Tuning a minibinder against a Knr4/Smi1-like protein

The target is a Knr4/Smi1-like domain-containing protein from Bacillota.

Target sequence: MSKIVTWKNSNGKLLGNEIVDAEKQLNVKFPQDYIEVVSENDGGYPHPNKFKFNDKEEVFNNLISFKEDDYSNIFEVLEDVFDRIVKGVIPIAEDPFGNLICFDFRDKKVPNVIFWNHEVADKDSEKSILFICETFTELLNMLY

Starting binder: MPRRTSGDRRRRRRRIEKAKSLKELEKIVEKMLESIVQAGLSEEEFREALRVILELVREYLAQ

A model of the two together, with the target as the first chain:
Amino acid sequence: MSKIVTWKNSNGKLLGNEIVDAEKQLNVKFPQDYIEVVSENDGGYPHPNKFKFNDKEEVFNNLISFKEDDYSNIFEVLEDVFDRIVKGVIPIAEDPFGNLICFDFRDKKVPNVIFWNHEVADKDSEKSILFICETFTELLNMLY
Amino acid sequence: MPRRTSGDRRRRRRRIEKAKSLKELEKIVEKMLESIVQAGLSEEEFREALRVILELVREYLAQ
């Protein structure tokens, strides 16, 4: 049983092939629990939105959008960070401080969830990655 | 130990610099403000983020 999360200010339902097209371009298969949430709440802001990992409080600010007309869609975000992010790490959400929440597909078909620290990534892209949890649903259950 | 500061200036600059008109710039800035409002920032964090956004808008207009 997951916590109740209210999604606000989303772009609404994804009506086309945006996710399938992104999977093809990125050569990944997104987990179904994530697809079900993002397809209904593209770019949405969760409430509650705080989570704790490694004795730190972080913010899940918003889902990254699959819509081409969203100025911060997944491909715009990837263009911003491509030189600082390890291949196989795919952004799915962002915080308000320039960091990303990502799926880590390295050496696996079913990704875990990681935190990408933009300040560390300027120096060492592999050290920028910190484990959060195993699944998107687990991440949502961490929100308070 | 990461500091929680103003956010990723590089990403915000890139978004603002893509605006091809003042109307588009307005929409981009409105979305940025929505993002920082929804984040639940402290007063200090919010003012810092706002200062950065305003600085980037000034740079855009000076071009």

Every structure and every effect on binding here is a computed prediction, not a measurement.

1. Which binds more strongly, the starting design or a mutant with P2Q in its N-terminal loop? Result: neither, as the two are predicted to be equivalent. The binder's Pro2 only grazes the target's Lys56, and Gln2 finds no lasting partner. With so little contact either way, this position seems to matter little. The starting design remains the current lead.

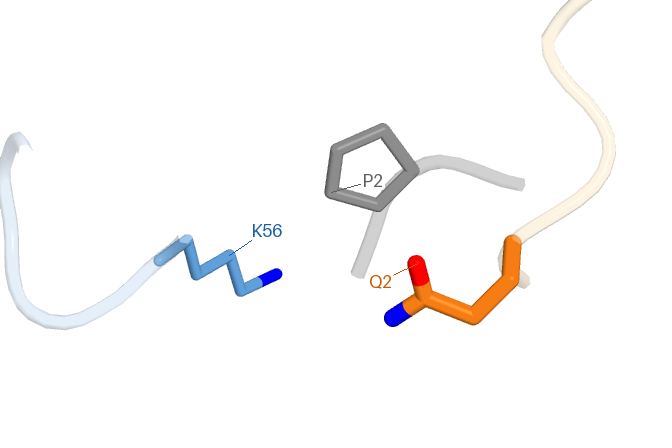
P2Q near the target's Lys56, with the old binder laid onto the new pose, the old side chain gray, the new one orange and the target blue. Only one of the repeated predictions is pictured each time, with dashes for its possible hydrogen bonds; the text counts only contacts that most of the models share.

2. Do M32S and Q38R, both in helix 2, help or harm? Result: they harm predicted binding. The binder's Gln38 lies against the target's Tyr45 and hydrogen bonds to His47 and, through its backbone, Asn49. Arg38 rests on Tyr45 and Asn9 without those bonds, and the binder's neighboring Glu34 loses hold of Asn9. Position 32 goes from no stable contact to brushing the target's Tyr71. The lost hydrogen bonds may be the cost, but either change could be responsible. Both are dropped.

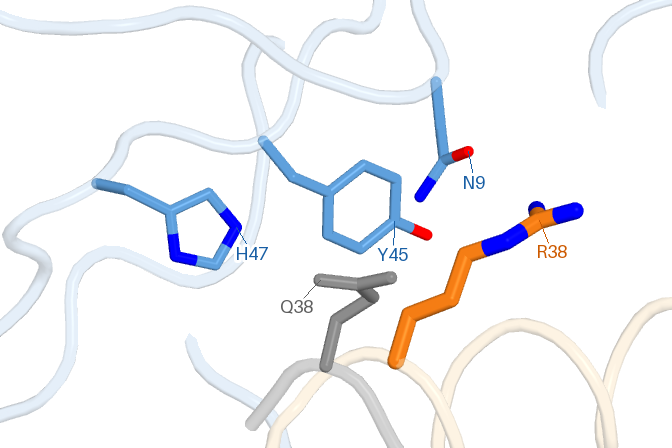
Q38R with the target's Asn9, Tyr45 and His47.

3. After K18I in helix 1 and Q38N in helix 2, how does the binder compare with the current lead? Result: it is expected to bind comparably. The binder's Lys18 trades a salt bridge with the target's Glu76 for nonpolar contact between Ile18 and Tyr71. Asn38, a shorter amide, preserves the contacts of Gln38 and adds a hydrogen bond to the target's Asn61. Gains and losses may balance, and neither change is kept.

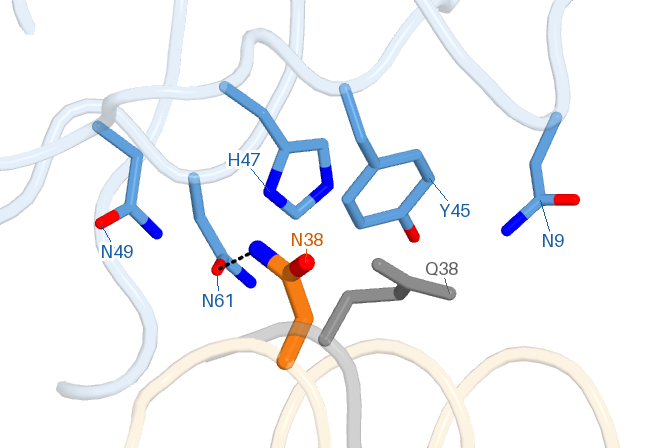
Q38N among the target's Asn9, Tyr45, His47, Asn49 and Asn61.

4. Which ranks higher, the current lead or a mutant with M32E and A39L in helix 2? Result: the current lead is predicted to bind far more strongly. Its Ala39 sits against the target's Pro96 and makes a backbone hydrogen bond to Asn61, while its Met32 has no regular partner. The mutant cannot be placed reliably on the target, so there are no new contacts to read. Leucine may be too bulky, though the added charge could also contribute. Both changes are discarded.

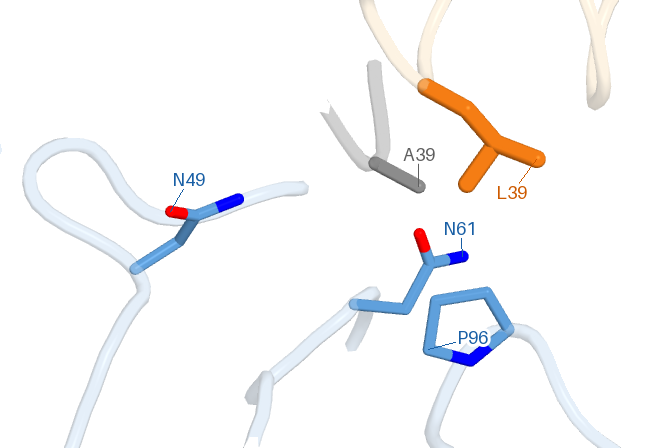
A39L with the target's Asn49, Asn61 and Pro96.

5. Does A39V on its own help or harm? Result: it does great harm to predicted binding. Again there is no trustworthy bound arrangement, and this time position 39 alone is responsible. Alanine lets the end of helix 2 approach the target's Asn61 and Pro96 closely. Valine branches right beside the backbone and probably obstructs that approach. Ala39 stays.

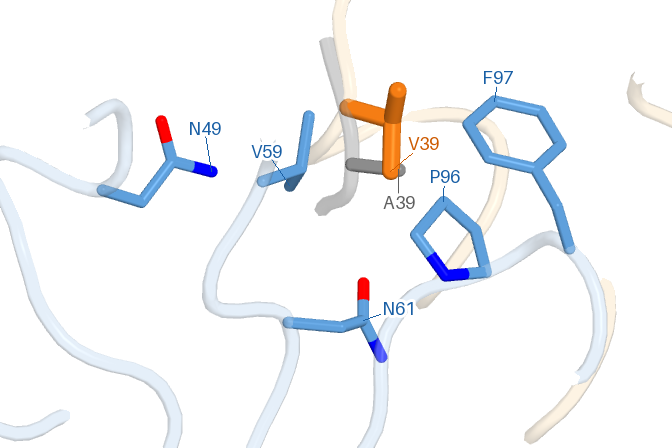
A39V with the target's Asn49, Val59, Asn61, Pro96 and Phe97.

6. How does the binder fare with S6K in the N-terminal loop and R15Q in helix 1? Result: it is predicted to bind better than the current lead. Ser6 hardly reaches the target's Pro96, whereas Lys6 uses its backbone to hydrogen bond with His118 and Glu119. Gln15 gives up the arginine's salt bridge to the target's Asp80, stays against Tyr71 and hydrogen bonds to Ser72. The binder's Asp8 also gains a backbone-to-backbone bond with the target's Phe97. A better anchored loop is a plausible cause, but the credit cannot be divided. Both changes carry forward.

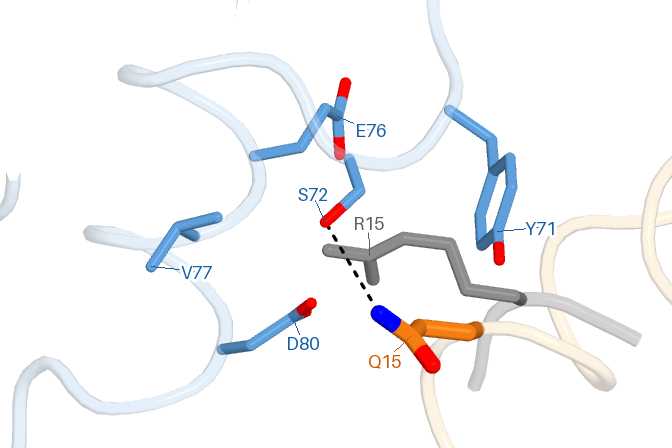
R15Q with the target's Tyr71, Ser72, Glu76, Val77 and Asp80.

7. Rank R10K, in helix 1, against the current lead: which binds more strongly? Result: they look equivalent in the prediction. The binder's Arg10 forms salt bridges with the target's Asp83 and Asp122 while lying close to the like-charged Arg84. Lys10 keeps Asp83 and the awkward neighbor but loses Asp122, and the binder's Arg14 picks up Asp83 too. Either positive side chain seems to serve, and Arg10 stays.

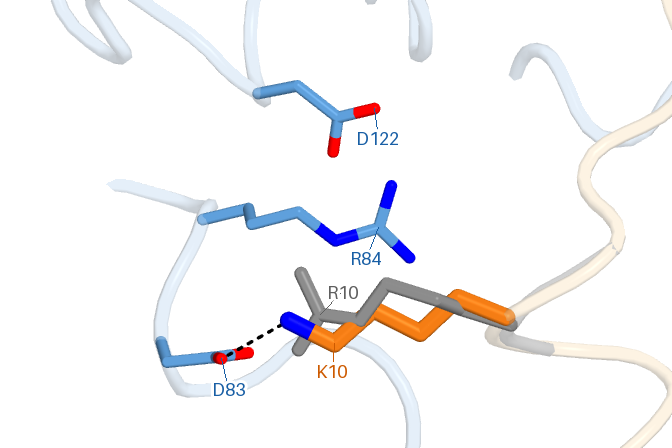
R10K with the target's Asp83, Arg84 and Asp122.

8. Is Q38M, in helix 2, a help or a hindrance? Result: a predicted help. In the current lead, Gln38 simply leans on the target's Tyr45, without its earlier hydrogen bonds. Met38 lies against both Tyr45 and Lys8, and the binder's Glu34 now touches Tyr45 as well. A flexible, nonpolar side chain probably suits the aromatic ring and the lysine's hydrocarbon stem better than an unpaired amide does. Met38 joins the current lead.

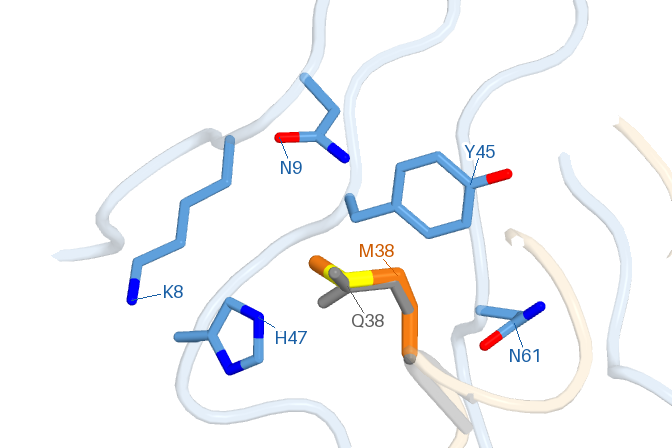
Q38M among the target's Lys8, Asn9, Tyr45, His47 and Asn61.

9. Following A49V in helix 3, how does the binder compare? Result: its predicted binding is about the same. Ala49 has no consistent contact, while the larger Val49 reaches the target's Phe97. Elsewhere some contacts form and others lapse, including a salt bridge from the binder's Lys31 to the target's Asp70. Extra nonpolar contact here brings no clear net gain, so the change is left behind.

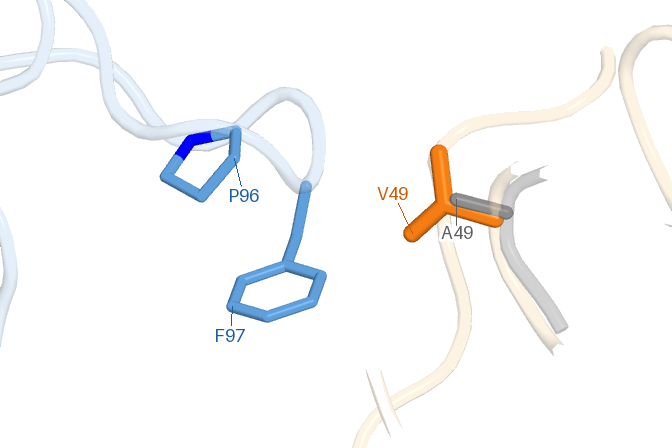
A49V with the target's Pro96 and Phe97.

10. Which binds more strongly, the current lead or a mutant with I28G in helix 2 and E45D in helix 3? Result: the prediction favors the current lead. The binder's Ile28 rests on the target's Tyr71, which Gly28 can scarcely reach. At binder position 45, both acids merely skim the target's Phe97. Glycine removes nonpolar surface and tends to loosen helices, making it the likelier culprit, although the pair is not separated. Neither change is kept.

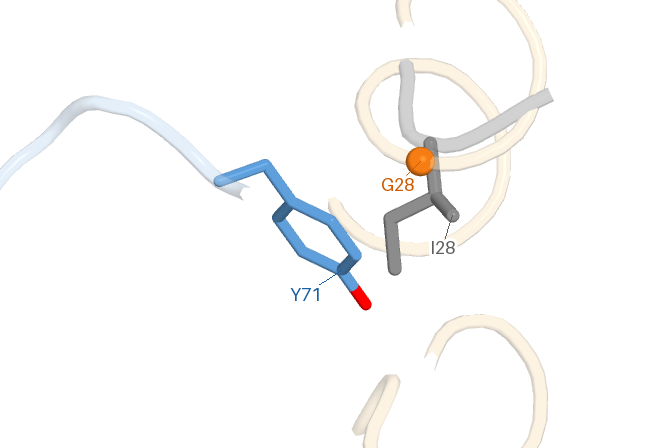
I28G beside the target's Tyr71.

11. Does S35K, in helix 2, help or harm? Result: it helps, according to the prediction. The binder's Ser35 hydrogen bonds to the target's Asn61 through both side chain and backbone. Lys35 keeps the backbone bond, lies along Tyr45, hydrogen bonds to Ser72 and forms a salt bridge with Glu94. Lysine's length probably lets it cover the ring and still bring a positive charge to an acid beyond serine's reach. The current lead takes on Lys35.

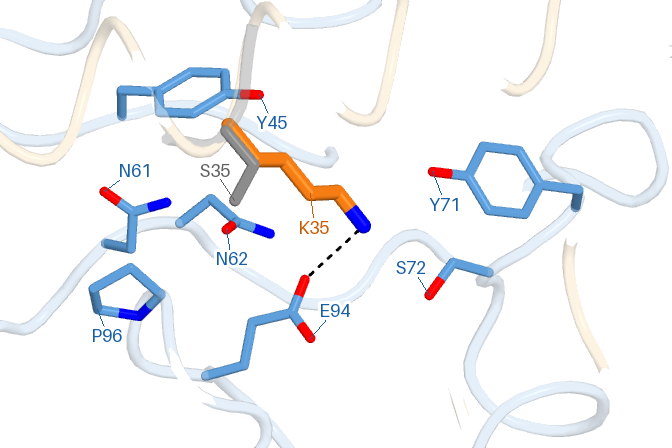
S35K among the target's Tyr45, Asn61, Ser72 and Glu94.

12. With T5H and G7V in the N-terminal loop, how does the binder compare with the current lead? Result: it is expected to bind better. Thr5 touches only the target's Phe97. His5 nestles against Phe97, Asn99 and Phe115 and hydrogen bonds to Glu58 and Asn99, as a ring that is both flat and polar can. Val7, like Gly7, just brushes Phe97 and His118, and the binder's Arg4 gains a salt bridge to the target's Glu57. The contacts point to histidine, but valine could contribute by stiffening the loop. Both are carried forward.

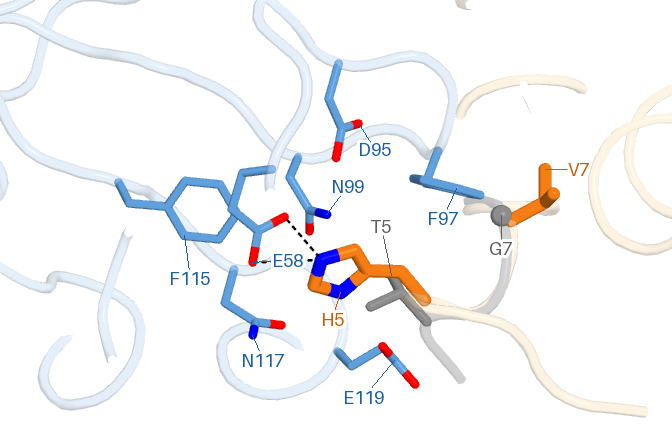
T5H and G7V with target residues including Glu58, Phe97, Asn99 and Phe115.

13. Set A39W, in helix 2, against the current lead: which is stronger? Result: the current lead, by a wide predicted margin. Its Ala39 touches the target's Pro96 and makes backbone hydrogen bonds to Asn49, Lys50 and Asn61. Trp39 spreads across Val59, Asn61, Pro96 and Phe97, but those bonds vanish. Together with the valine and leucine mutants, this suggests that bulk keeps the binder's backbone from seating, whatever surface it adds. Ala39 is retained.

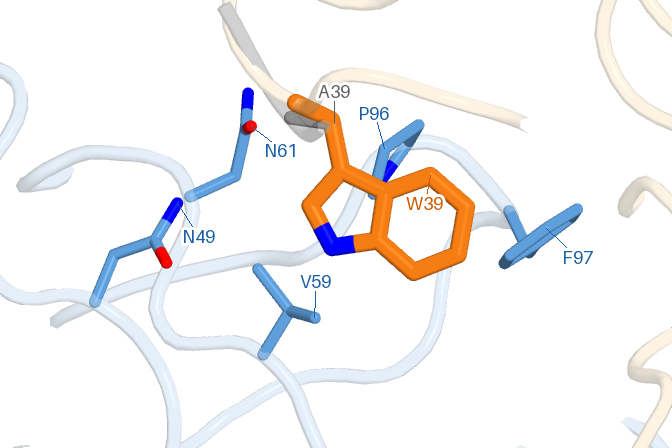
A39W with the target's Asn49, Val59, Asn61, Pro96 and Phe97.

14. Do K18H in helix 1 and K35Y in helix 2 help or harm? Result: predicted binding suffers. The binder's Lys18 forms salt bridges with the target's Glu76 and Asp80, while His18 only lies against Tyr71. Tyr35 keeps the contacts with the target's Tyr45 and Asn61, but has a hydrogen bond to Glu94 in place of the salt bridge. Losing positive charge opposite these acids probably costs something, though the share of each change is unknown. Both lysines stay.

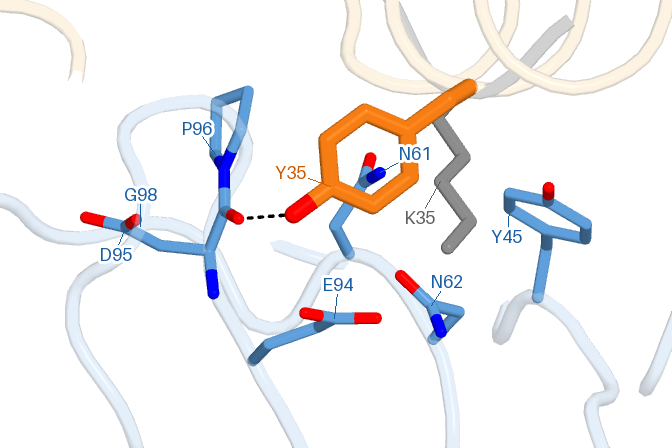
K35Y with target residues including Tyr45, Asn61 and Glu94.

15. Where do R14M and Q15E, both in helix 1, leave the binder? Result: about level with the current lead in predicted binding. Met14 still touches the target's Asp80 but lacks the arginine's salt bridge to it and hydrogen bond to the Glu79 backbone. Glu15 stays on the target's Tyr71, as Gln15 does, while bringing a negative charge near Asp80. Both look unfavorable, so the contacts do not explain the tie. Neither is adopted.

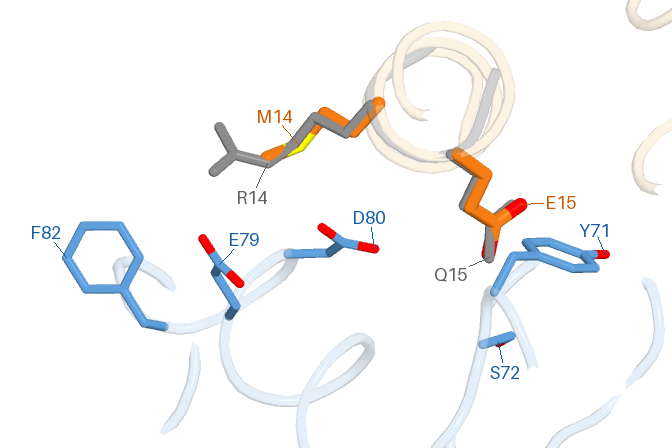
R14M and Q15E with the target's Tyr71, Ser72, Glu79, Asp80 and Phe82.

16. Which binds more strongly, the current lead or its R11N mutant in helix 1? Result: the prediction does not separate them. The binder's Arg11 lies against the target's Asp80, hydrogen bonds to Ser72 and forms a salt bridge with Glu94. The shorter Asn11 makes only glancing contact with Asp80 and Arg84. The binder's Lys35, already paired with Glu94, takes over the bond to Ser72, which may cushion the loss. Arg11 stays.

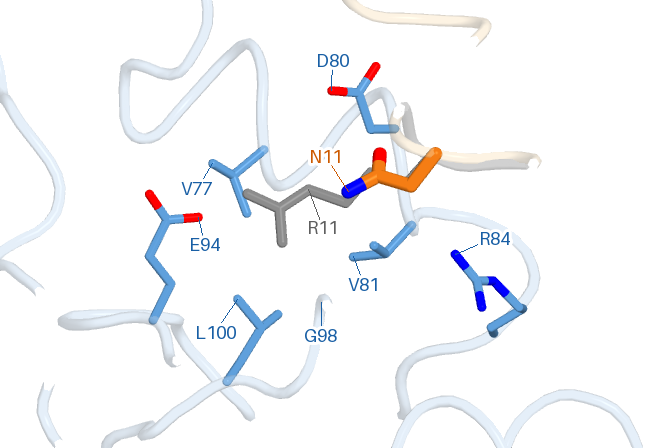
R11N with target residues including Asp80, Arg84 and Glu94.

17. Does E34Y, in helix 2, help or harm? Result: neither, really, as far as the prediction goes. The binder's Glu34 both touches and hydrogen bonds to the target's Asn9 and Tyr45. Tyr34 covers the same residues without the bonds, and the binder's Lys31 regains its salt bridge to the target's Asp70. Ring contact may be a fair exchange for polar contact here. Glu34 remains.

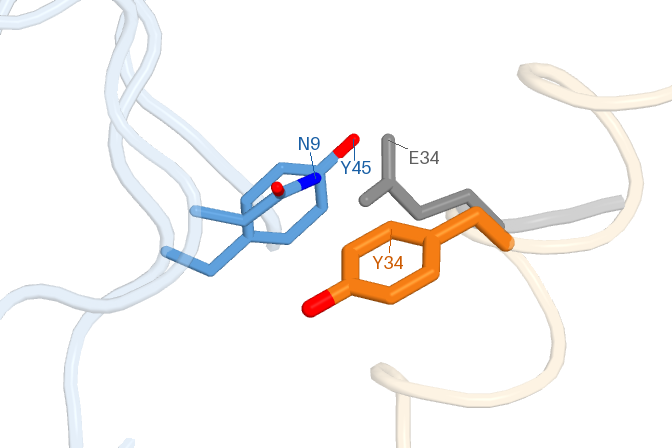
E34Y with the target's Asn9 and Tyr45.

18. Following R4A in the N-terminal loop and Q15F in helix 1, how does the binder compare? Result: it is predicted to bind worse than the current lead. Ala4 loses the arginine's salt bridge to the target's Glu57 and its contact with Phe97. Phe15 extends beyond the target's Tyr71 to Ser72 and Asp80, while the binder's Lys18 loses contacts with Tyr71 and Glu76. A looser loop or a ring crowding a polar patch could each explain the decline. Both changes are dropped.

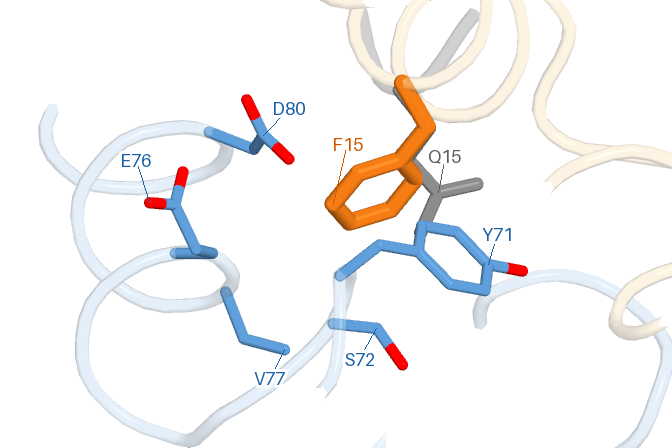
Q15F with the target's Tyr71, Ser72, Glu76, Val77 and Asp80.

19. Rank R4N, in the N-terminal loop, against the current lead: which is stronger? Result: they are predicted to be about equal. Asn4 gives up the arginine's contacts with the target's Glu57 and Phe97 and only skims Glu119. The binder's neighboring Arg3 steps in, pairing with Glu57 and lying against Val59 and Phe97. That substitution probably masks the loss, and the current lead is unchanged.

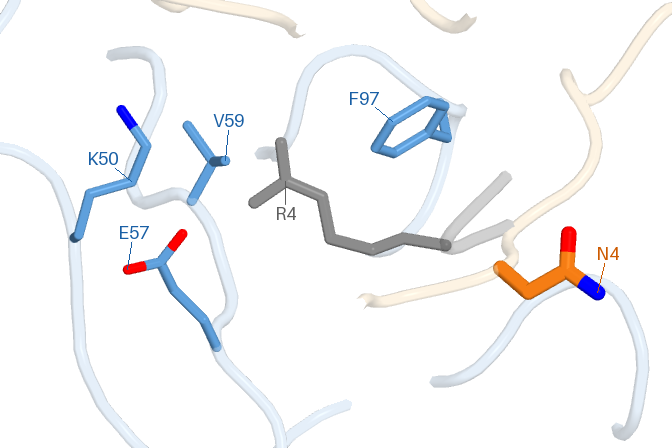
R4N with the target's Lys50, Glu57, Val59 and Phe97.

The best design overall is mutant 12, which carries T5H, S6K, G7V, R15Q, S35K and Q38M. It is predicted to bind far better than the starting design, with a confidently modelled interface.

Final binder: MPRRHKVDRRRRRRQIEKAKSLKELEKIVEKMLEKIVMAGLSEEEFREALRVILELVREYLAQ

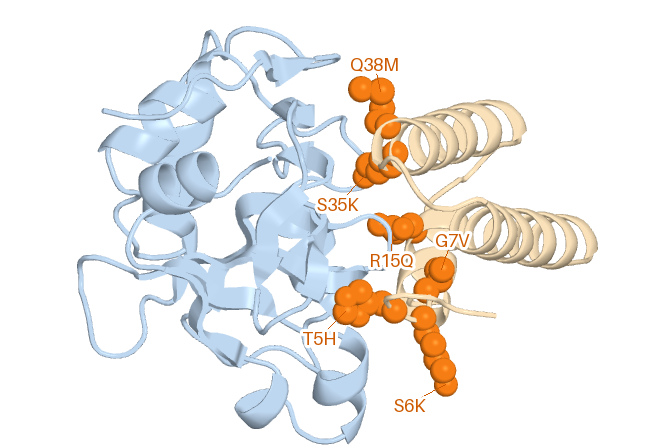
The final complex, with the target pale blue, the binder pale orange and the side chains that differ from the start as orange spheres.

So what does this target want from a binder? The clearest predicted preferences lie in helix 2. They favor alanine at position 39, where the backbone meets the target's Asn49, Lys50 and Asn61. They also favor lysine at 35, reaching across the target's Tyr45 to Glu94, and methionine at 38, against Tyr45 and Lys8.

The predictions also favor an N-terminal loop held against the target's Phe97, His118 and Glu119, with His5, Lys6 and Val7 in the binder and an arginine within reach of the target's Glu57. Those loop changes, like Gln15 beside the target's Tyr71, arrive in pairs, so their individual worth is uncertain. Helix 1 offers positive charges to the target's acidic surface, yet mutants lacking the charge at 11 or 14 are predicted to hold their own. Binder positions 2, 10, 34 and 49 also tolerate the changes tried.

Above all, the predictions argue against enlarging Ala39. More tentatively, because the evidence comes from paired changes, they discourage glycine at 28, arginine at 38, alanine at 4 with phenylalanine at 15, and replacing Lys18 and Lys35 together.